# Tuning a minibinder against a Bacteroidota Fe-S oxidoreductase

The starting design was a helical minibinder of 83 residues, set against an Fe-S oxidoreductase from Bacteroidota, possibly a single domain of that protein. All structures and outcomes here were computed rather than measured, with each effect resting on a predicted score for the interface.

Target sequence: MNLKELTDYGKAEKEFYLKWIKKAKKTNNRTLDEQFHKSHNEAFRKIDCLVCANCCKTTSPIFRDVDIKRLSKRVRLTESKFIDAYLKIDEDQDYVLQSSPCTFLGADNYCSVYEDRPLACREYPHTDRKNMYQILDLTRKNMEVCPAVSFIVKEISKKI

Starting design: QSEEERLHEEFDRLYDAGDYDGAARVAERLYALDPRDLDAQEKMEYKEERERLGGDPASAEEALRLAKRELKKNRRALGFKPN

Backbone model:
């Protein structure tokens, strides 16, 4: 499956994976984590984020206060001016990007502020964490955005 | 049973017994063991909110409510928001 087919699959199979999550939550935590880590490594051998960049193109991280402080300093603005230039407050009262694609995404799919990325971006898509059972609902949602996540969860579902 | 699993249970036991200082100390230990564990983050935030509210027993439920609200935000951030 190509990158678009993987995210389309994640959207089309939502109800199947909502049921699968209930089964996955009953799986031994160590076993579940091991399956995620193995499939994560396989996925990222096959999928190049520099080619894809779909999360940066179509979604926004939440910016925490520490992210705003770090990034405003990086781009040499006050925090207030950084917020006015790059962010908005959404319906949940979260700071998010004003639009997509991400302002910091370059034409080469590199992040222009990579070393100072929001905390949410640093480990995205979060498929190699300890205690994966804590974020299965979010991981299912990420299947719709990240082709690597769609690949990972699809492969695990064949085994669990 | 792992040390982390035991300490999460100990937090719940202490909190349910009204030993809110004890629960806060356990939260600190859990966070030190794995700062990325979302349940440990919630309990550490409870400790911080409790301290901010003055630490009296009557504010324990409010401290926990604030901690759960912060955890929801942190968990949401792992999943990104569509635009």

The binder sat on two patches. In one, its residues 36 to 39 met target E123, R129 and Q134, while its E4 paired with target K130. In the other, the end of helix 4 and the tail lay along target residues 58 to 62, with binder F80 among a group including target C55, P61 and Y124. Binder R76 and K81 faced the target's acidic cluster of D90, D92 and D94.

## Round 1: E5I

Binder E5, in helix 1, only grazed target N29. With isoleucine there, predicted binding was essentially unchanged, and the starting design remained the running best. I5 made no lasting contact, so little seems to have been gained or lost.

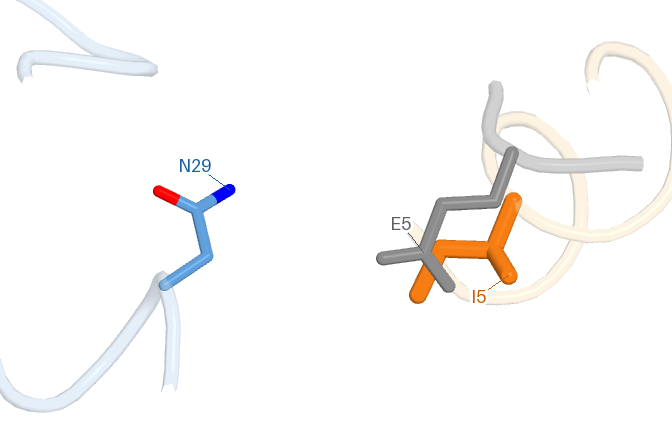
E5I near target N29, with the old side chain gray, the new one orange and target residues blue. Here and below, any dashes link polar atoms that lie close in one sampled model; the description keeps to bonds found in a majority of the models.

## Round 2: L38E

Binder L38, in helix 3, rested against target Q134 and hydrogen-bonded to it through the backbone. Glutamate was predicted to impair binding severely. The model could not place the binder reliably, perhaps because a charged group suited this close contact poorly.

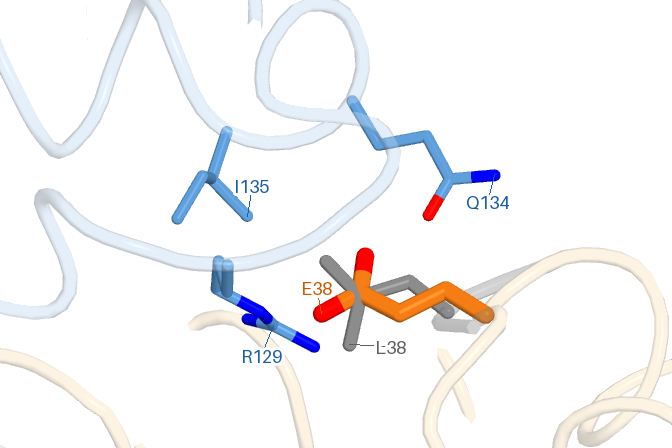
L38E with target R129, Q134 and I135.

## Round 3: E4L + D37E

Binder E4 formed the salt bridge with target K130, and binder D37, in a loop, hydrogen-bonded to target Q134. The double mutant was far inferior by the score and had no dependable pose. Leucine cannot form a salt bridge and glutamate reaches farther than aspartate, but either mutation, or both, could have been responsible.

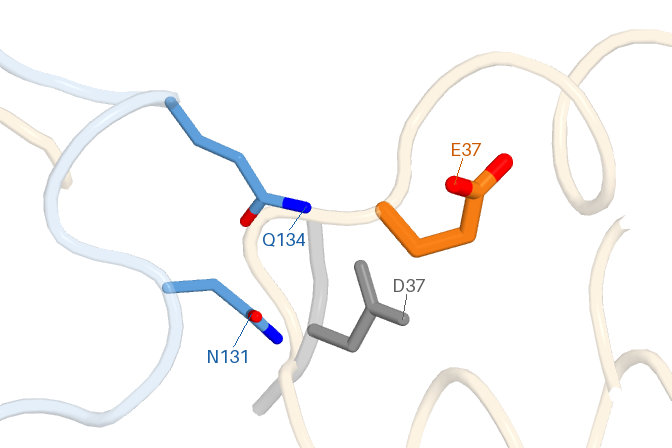
D37E overlaid on the earlier design's pose, with target N131 and Q134.

## Round 4: R76L

From helix 4, binder R76 made a salt bridge with target D94. The leucine variant was less likely to bind, by the model. L76 merely brushed target I62, apparently a poor return for the lost charge pair.

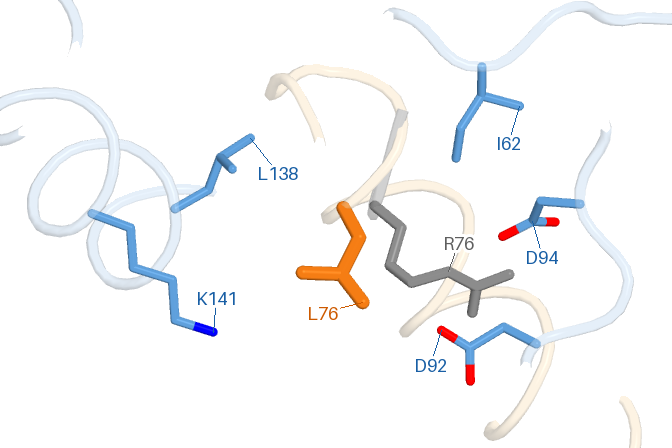
R76L with target I62, D92, D94, L138 and K141.

## Round 5: K81F

In the binder's tail, K81 paired with target D90, D92 and D94, leaned on I62, D94 and V96, and shared a backbone hydrogen bond with S60. Phenylalanine was predicted to improve binding, and this became the running best.

F81 gave up all three salt bridges but kept the S60 bond and the I62 contact. Binder R76 now also reached target I62 and D90, and binder N83 settled against target S60. Plausibly the ring suited the nonpolar I62, while R76 could serve the acidic cluster without the lysine.

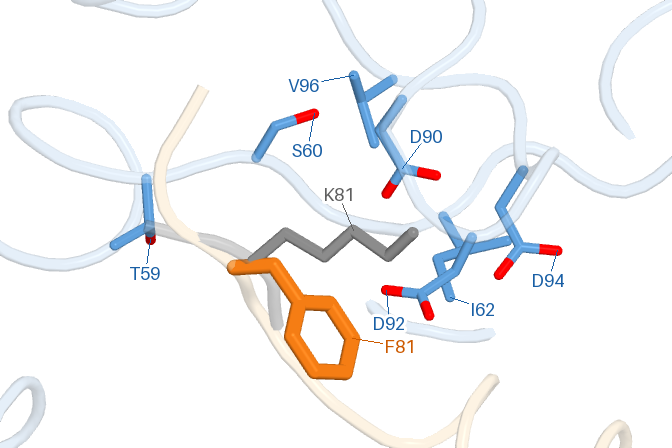
K81F with target S60, I62, D90, D92, D94 and V96.

## Round 6: E45K + D56S

Neither binder E45, in helix 3, nor D56, in a loop, touched the target consistently. The pair of mutations proved superior by the score and was carried forward with K81F. The new residues stayed clear of the target too, so contacts do not explain the gain. The binder's less negative charge may have mattered, and neither mutation can be credited alone.

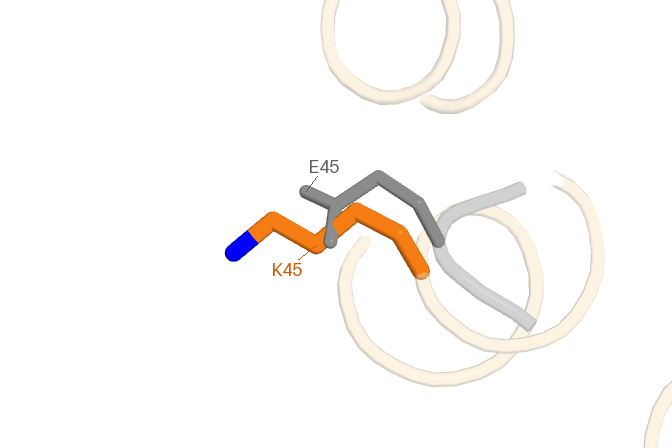
E45K, with no target residue close enough to draw.

## Round 7: R36Y

Binder R36, in the loop before helix 3, formed a salt bridge with target E123 and a backbone hydrogen bond to target R129, whose like charge lay close by. Tyrosine made the design much less likely to bind, by the model. The backbone bond survived, but the salt bridge went, as did a backbone bond from binder N83 to target K88. Pairing with E123 apparently outweighed any repulsion from R129.

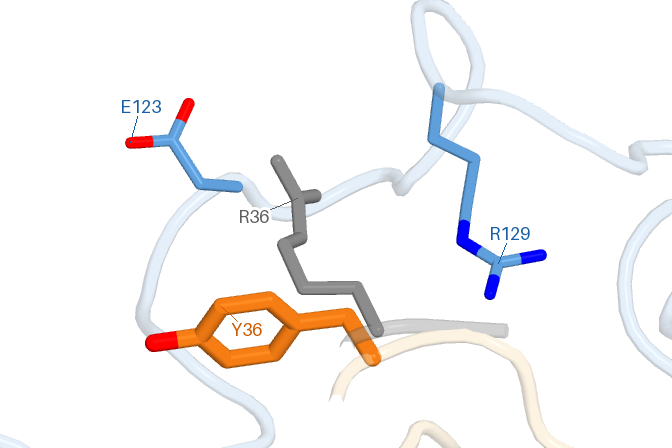
R36Y with target E123 and R129.

## Round 8: L38Q

Binder L38, still lying against target Q134, was this time changed to glutamine. Predicted binding fell sharply, and no reliable pose emerged. Since a neutral amide fared like glutamate, charge alone seems an insufficient explanation. The position probably needed leucine's nonpolar character or shape.

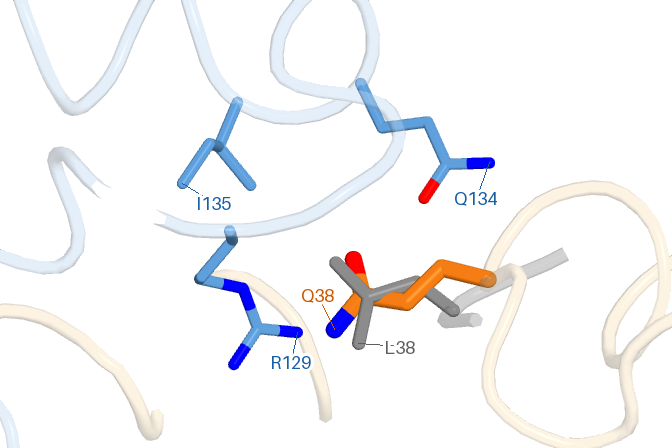
L38Q with target R129, Q134 and I135.

## Round 9: G79I

Binder G79, just past helix 4, lightly touched target S60, P61, I62, A120 and L138. By the score, isoleucine was far inferior.

I79 lay against target L138, as did binder R75 and L78, and R75 gained a salt bridge with target D137. However, binder A77 lost target R64, L78 lost its backbone bond to target H126, and N83 left target S60. A branched side chain probably shifted a turn that depended on glycine's small size or backbone freedom.

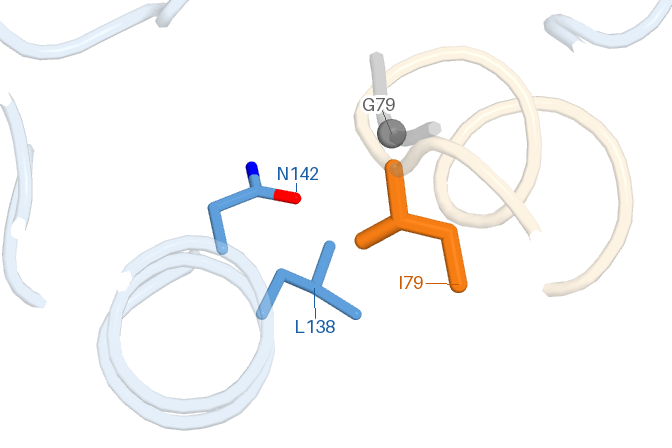
G79I with target L138 and N142.

## Round 10: N83Y

The binder's last residue, N83, touched target S60 and S99 and hydrogen-bonded with K88, L97 and S99. Tyrosine left the design about as likely to bind, by the model, and was not kept. Y83 spread across target T58 to S60, L97, S99 and S100, and binder P82 reached target T59. The K88 and L97 bonds were lost, though, and binder F80 left target S60, suggesting an even trade.

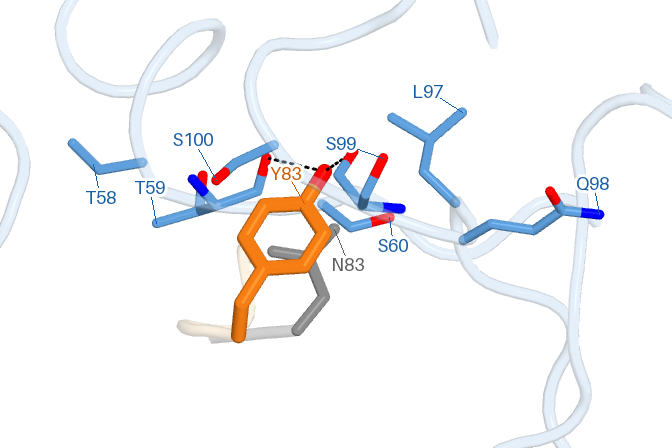
N83Y with target T58 to S60 and L97 to S100.

## Round 11: R76M

By now binder R76 paired with all of target D90, D92 and D94. Methionine was predicted to impair binding greatly. M76 only skimmed target I62, and binder N83 lost contacts with target S60, K88 and L97. As with leucine, the missing positive charge was the likely cause, and it may have cost more with K81 gone.

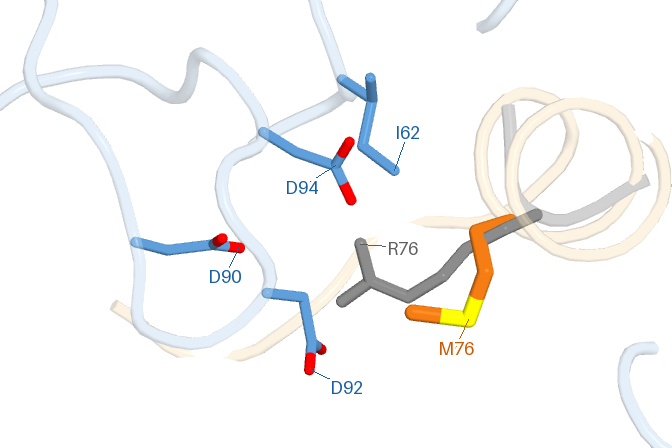
R76M with target I62, D90, D92 and D94.

## Round 12: A32E + N74A

Binder A32, in helix 2, had no regular target contact, and N74, in helix 4, just reached target R64. Together the mutations were inferior by the score. Neither new residue engaged the target, and binder N83 lost its bond to target K88. These small differences neither explain the decline nor single out one mutation.

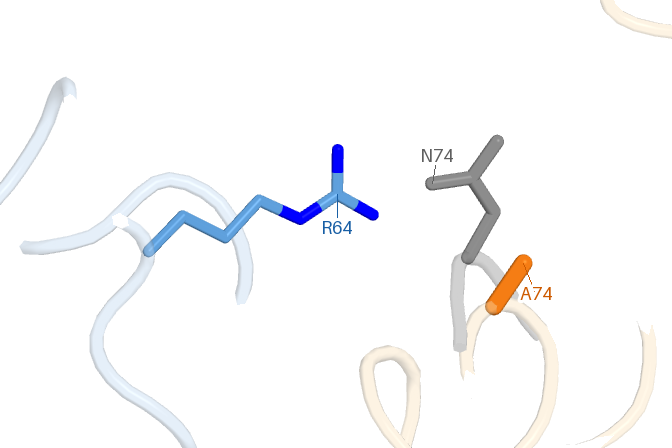
N74A with target R64.

## Round 13: F80M

In the binder's tail, F80 nestled among target C55, S60, P61, A120, C121 and Y124. Methionine made the design more likely to bind, by the model, and joined the running best.

M80 kept target C55, P61, C121 and Y124. Binder N83 lost its bond to target K88 but gained a backbone hydrogen bond with T58 and contact with T59. A flexible nonpolar side chain may have filled the pocket while letting the tail lie more comfortably.

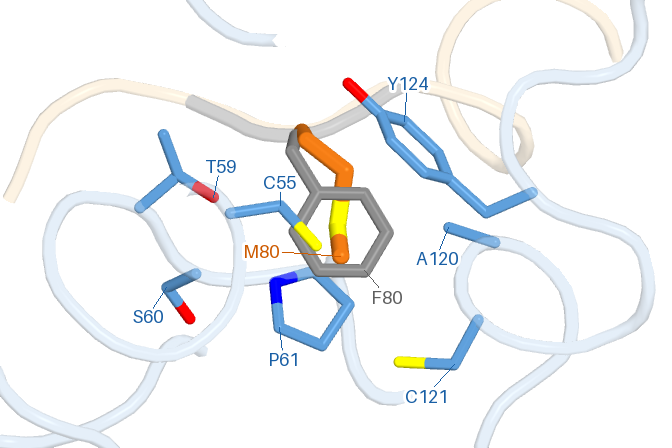
F80M with target C55, P61, A120, C121 and Y124.

## Round 14: A77P

Binder A77, near the end of helix 4, sat against target R64. Proline brought a large drop in predicted binding and left the pose uncertain. Lacking an amide hydrogen, it probably distorted the helix end that positioned the tail.

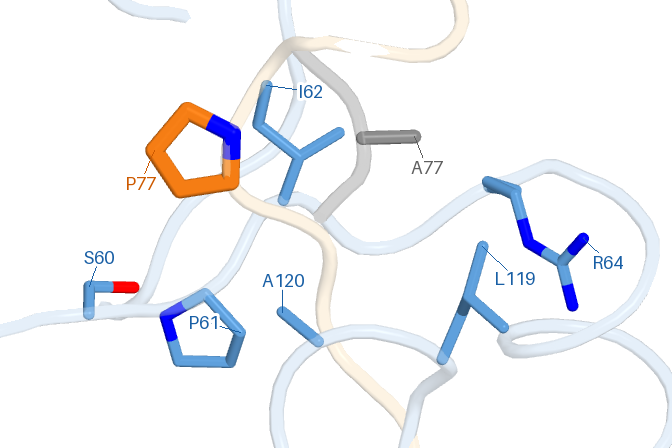
A77P overlaid on the earlier design's pose, with target S60 to I62, R64, L119 and A120.

## Round 15: R36I

Binder R36, still paired with target E123, was changed to isoleucine. This was predicted to impair binding. Like tyrosine, I36 kept only the backbone bond to target R129, again pointing to the lost salt bridge. Binder D37 gained a hydrogen bond to target N131, D39 eased away from target Q134, and M80 exchanged target C55 for T59.

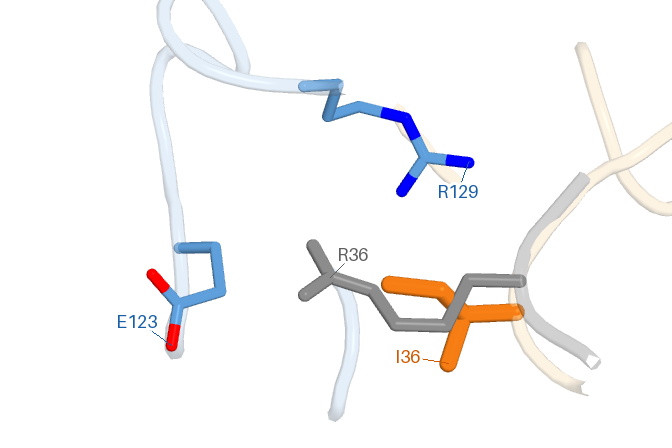
R36I with target E123 and R129.

## Round 16: E5R

Binder E5, at the fringe near target N29, became arginine. The variant was inferior by the score and was set aside. R5 found no lasting partner, and binder M80 lost target C55. Given that isoleucine was tolerated, the added positive charge may have been unwelcome near target R30, though the contacts do not establish this.

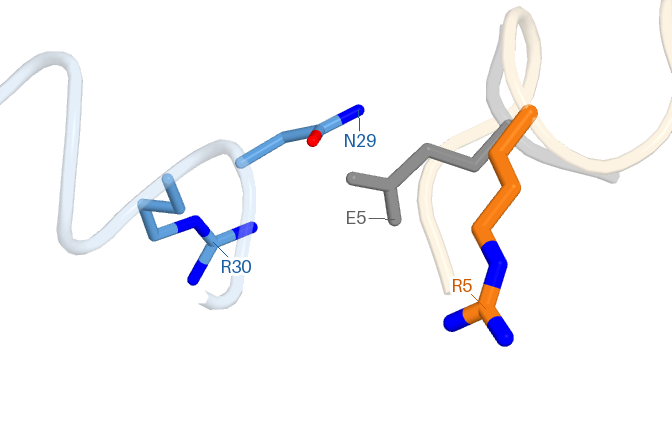
E5R with target N29 and R30.

## The final design

The best design overall carried E45K + D56S + F80M + K81F. It was far superior to the start by the score, and its interface was predicted with confidence.

Final sequence: QSEEERLHEEFDRLYDAGDYDGAARVAERLYALDPRDLDAQEKMKYKEERERLGGSPASAEEALRLAKRELKKNRRALGMFPN

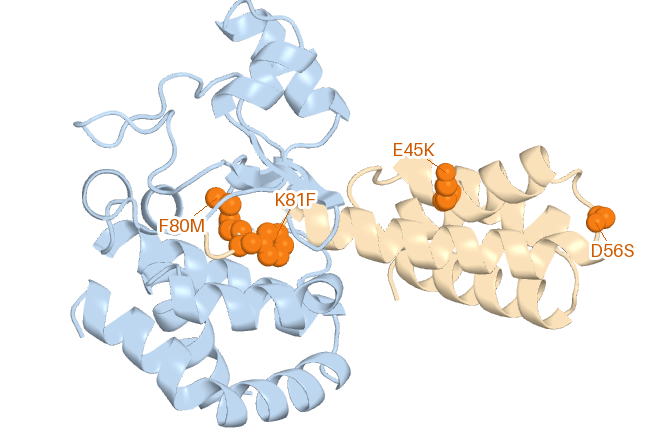
The final complex, with the target pale blue, the binder pale orange and side chains that differ from the start as orange spheres.

## What this target wants from a binder

The predictions favor two positive anchors on the binder: R36 for target E123, and R76 for target D90, D92 and D94. Every uncharged replacement tried at either position impaired predicted binding. Against target Q134 they favor nonpolar L38 over glutamate or glutamine. Binder E4 and D37 are safest retained, although they were only tested together.

In the tail, the model prefers methionine at binder position 80 for the pocket of target C55, P61, C121 and Y124, and phenylalanine at 81 beside target I62. Position 83 accepts asparagine or tyrosine. Away from the interface, K45 and S56 are favored as a pair, for reasons that remain unclear.

The predictions argue against bulk in place of binder G79, proline at 77, arginine at 5 and the A32E + N74A pair. Extra contacts alone are a poor guide, particularly when they come at the cost of the tail's hold along target T58 to I62.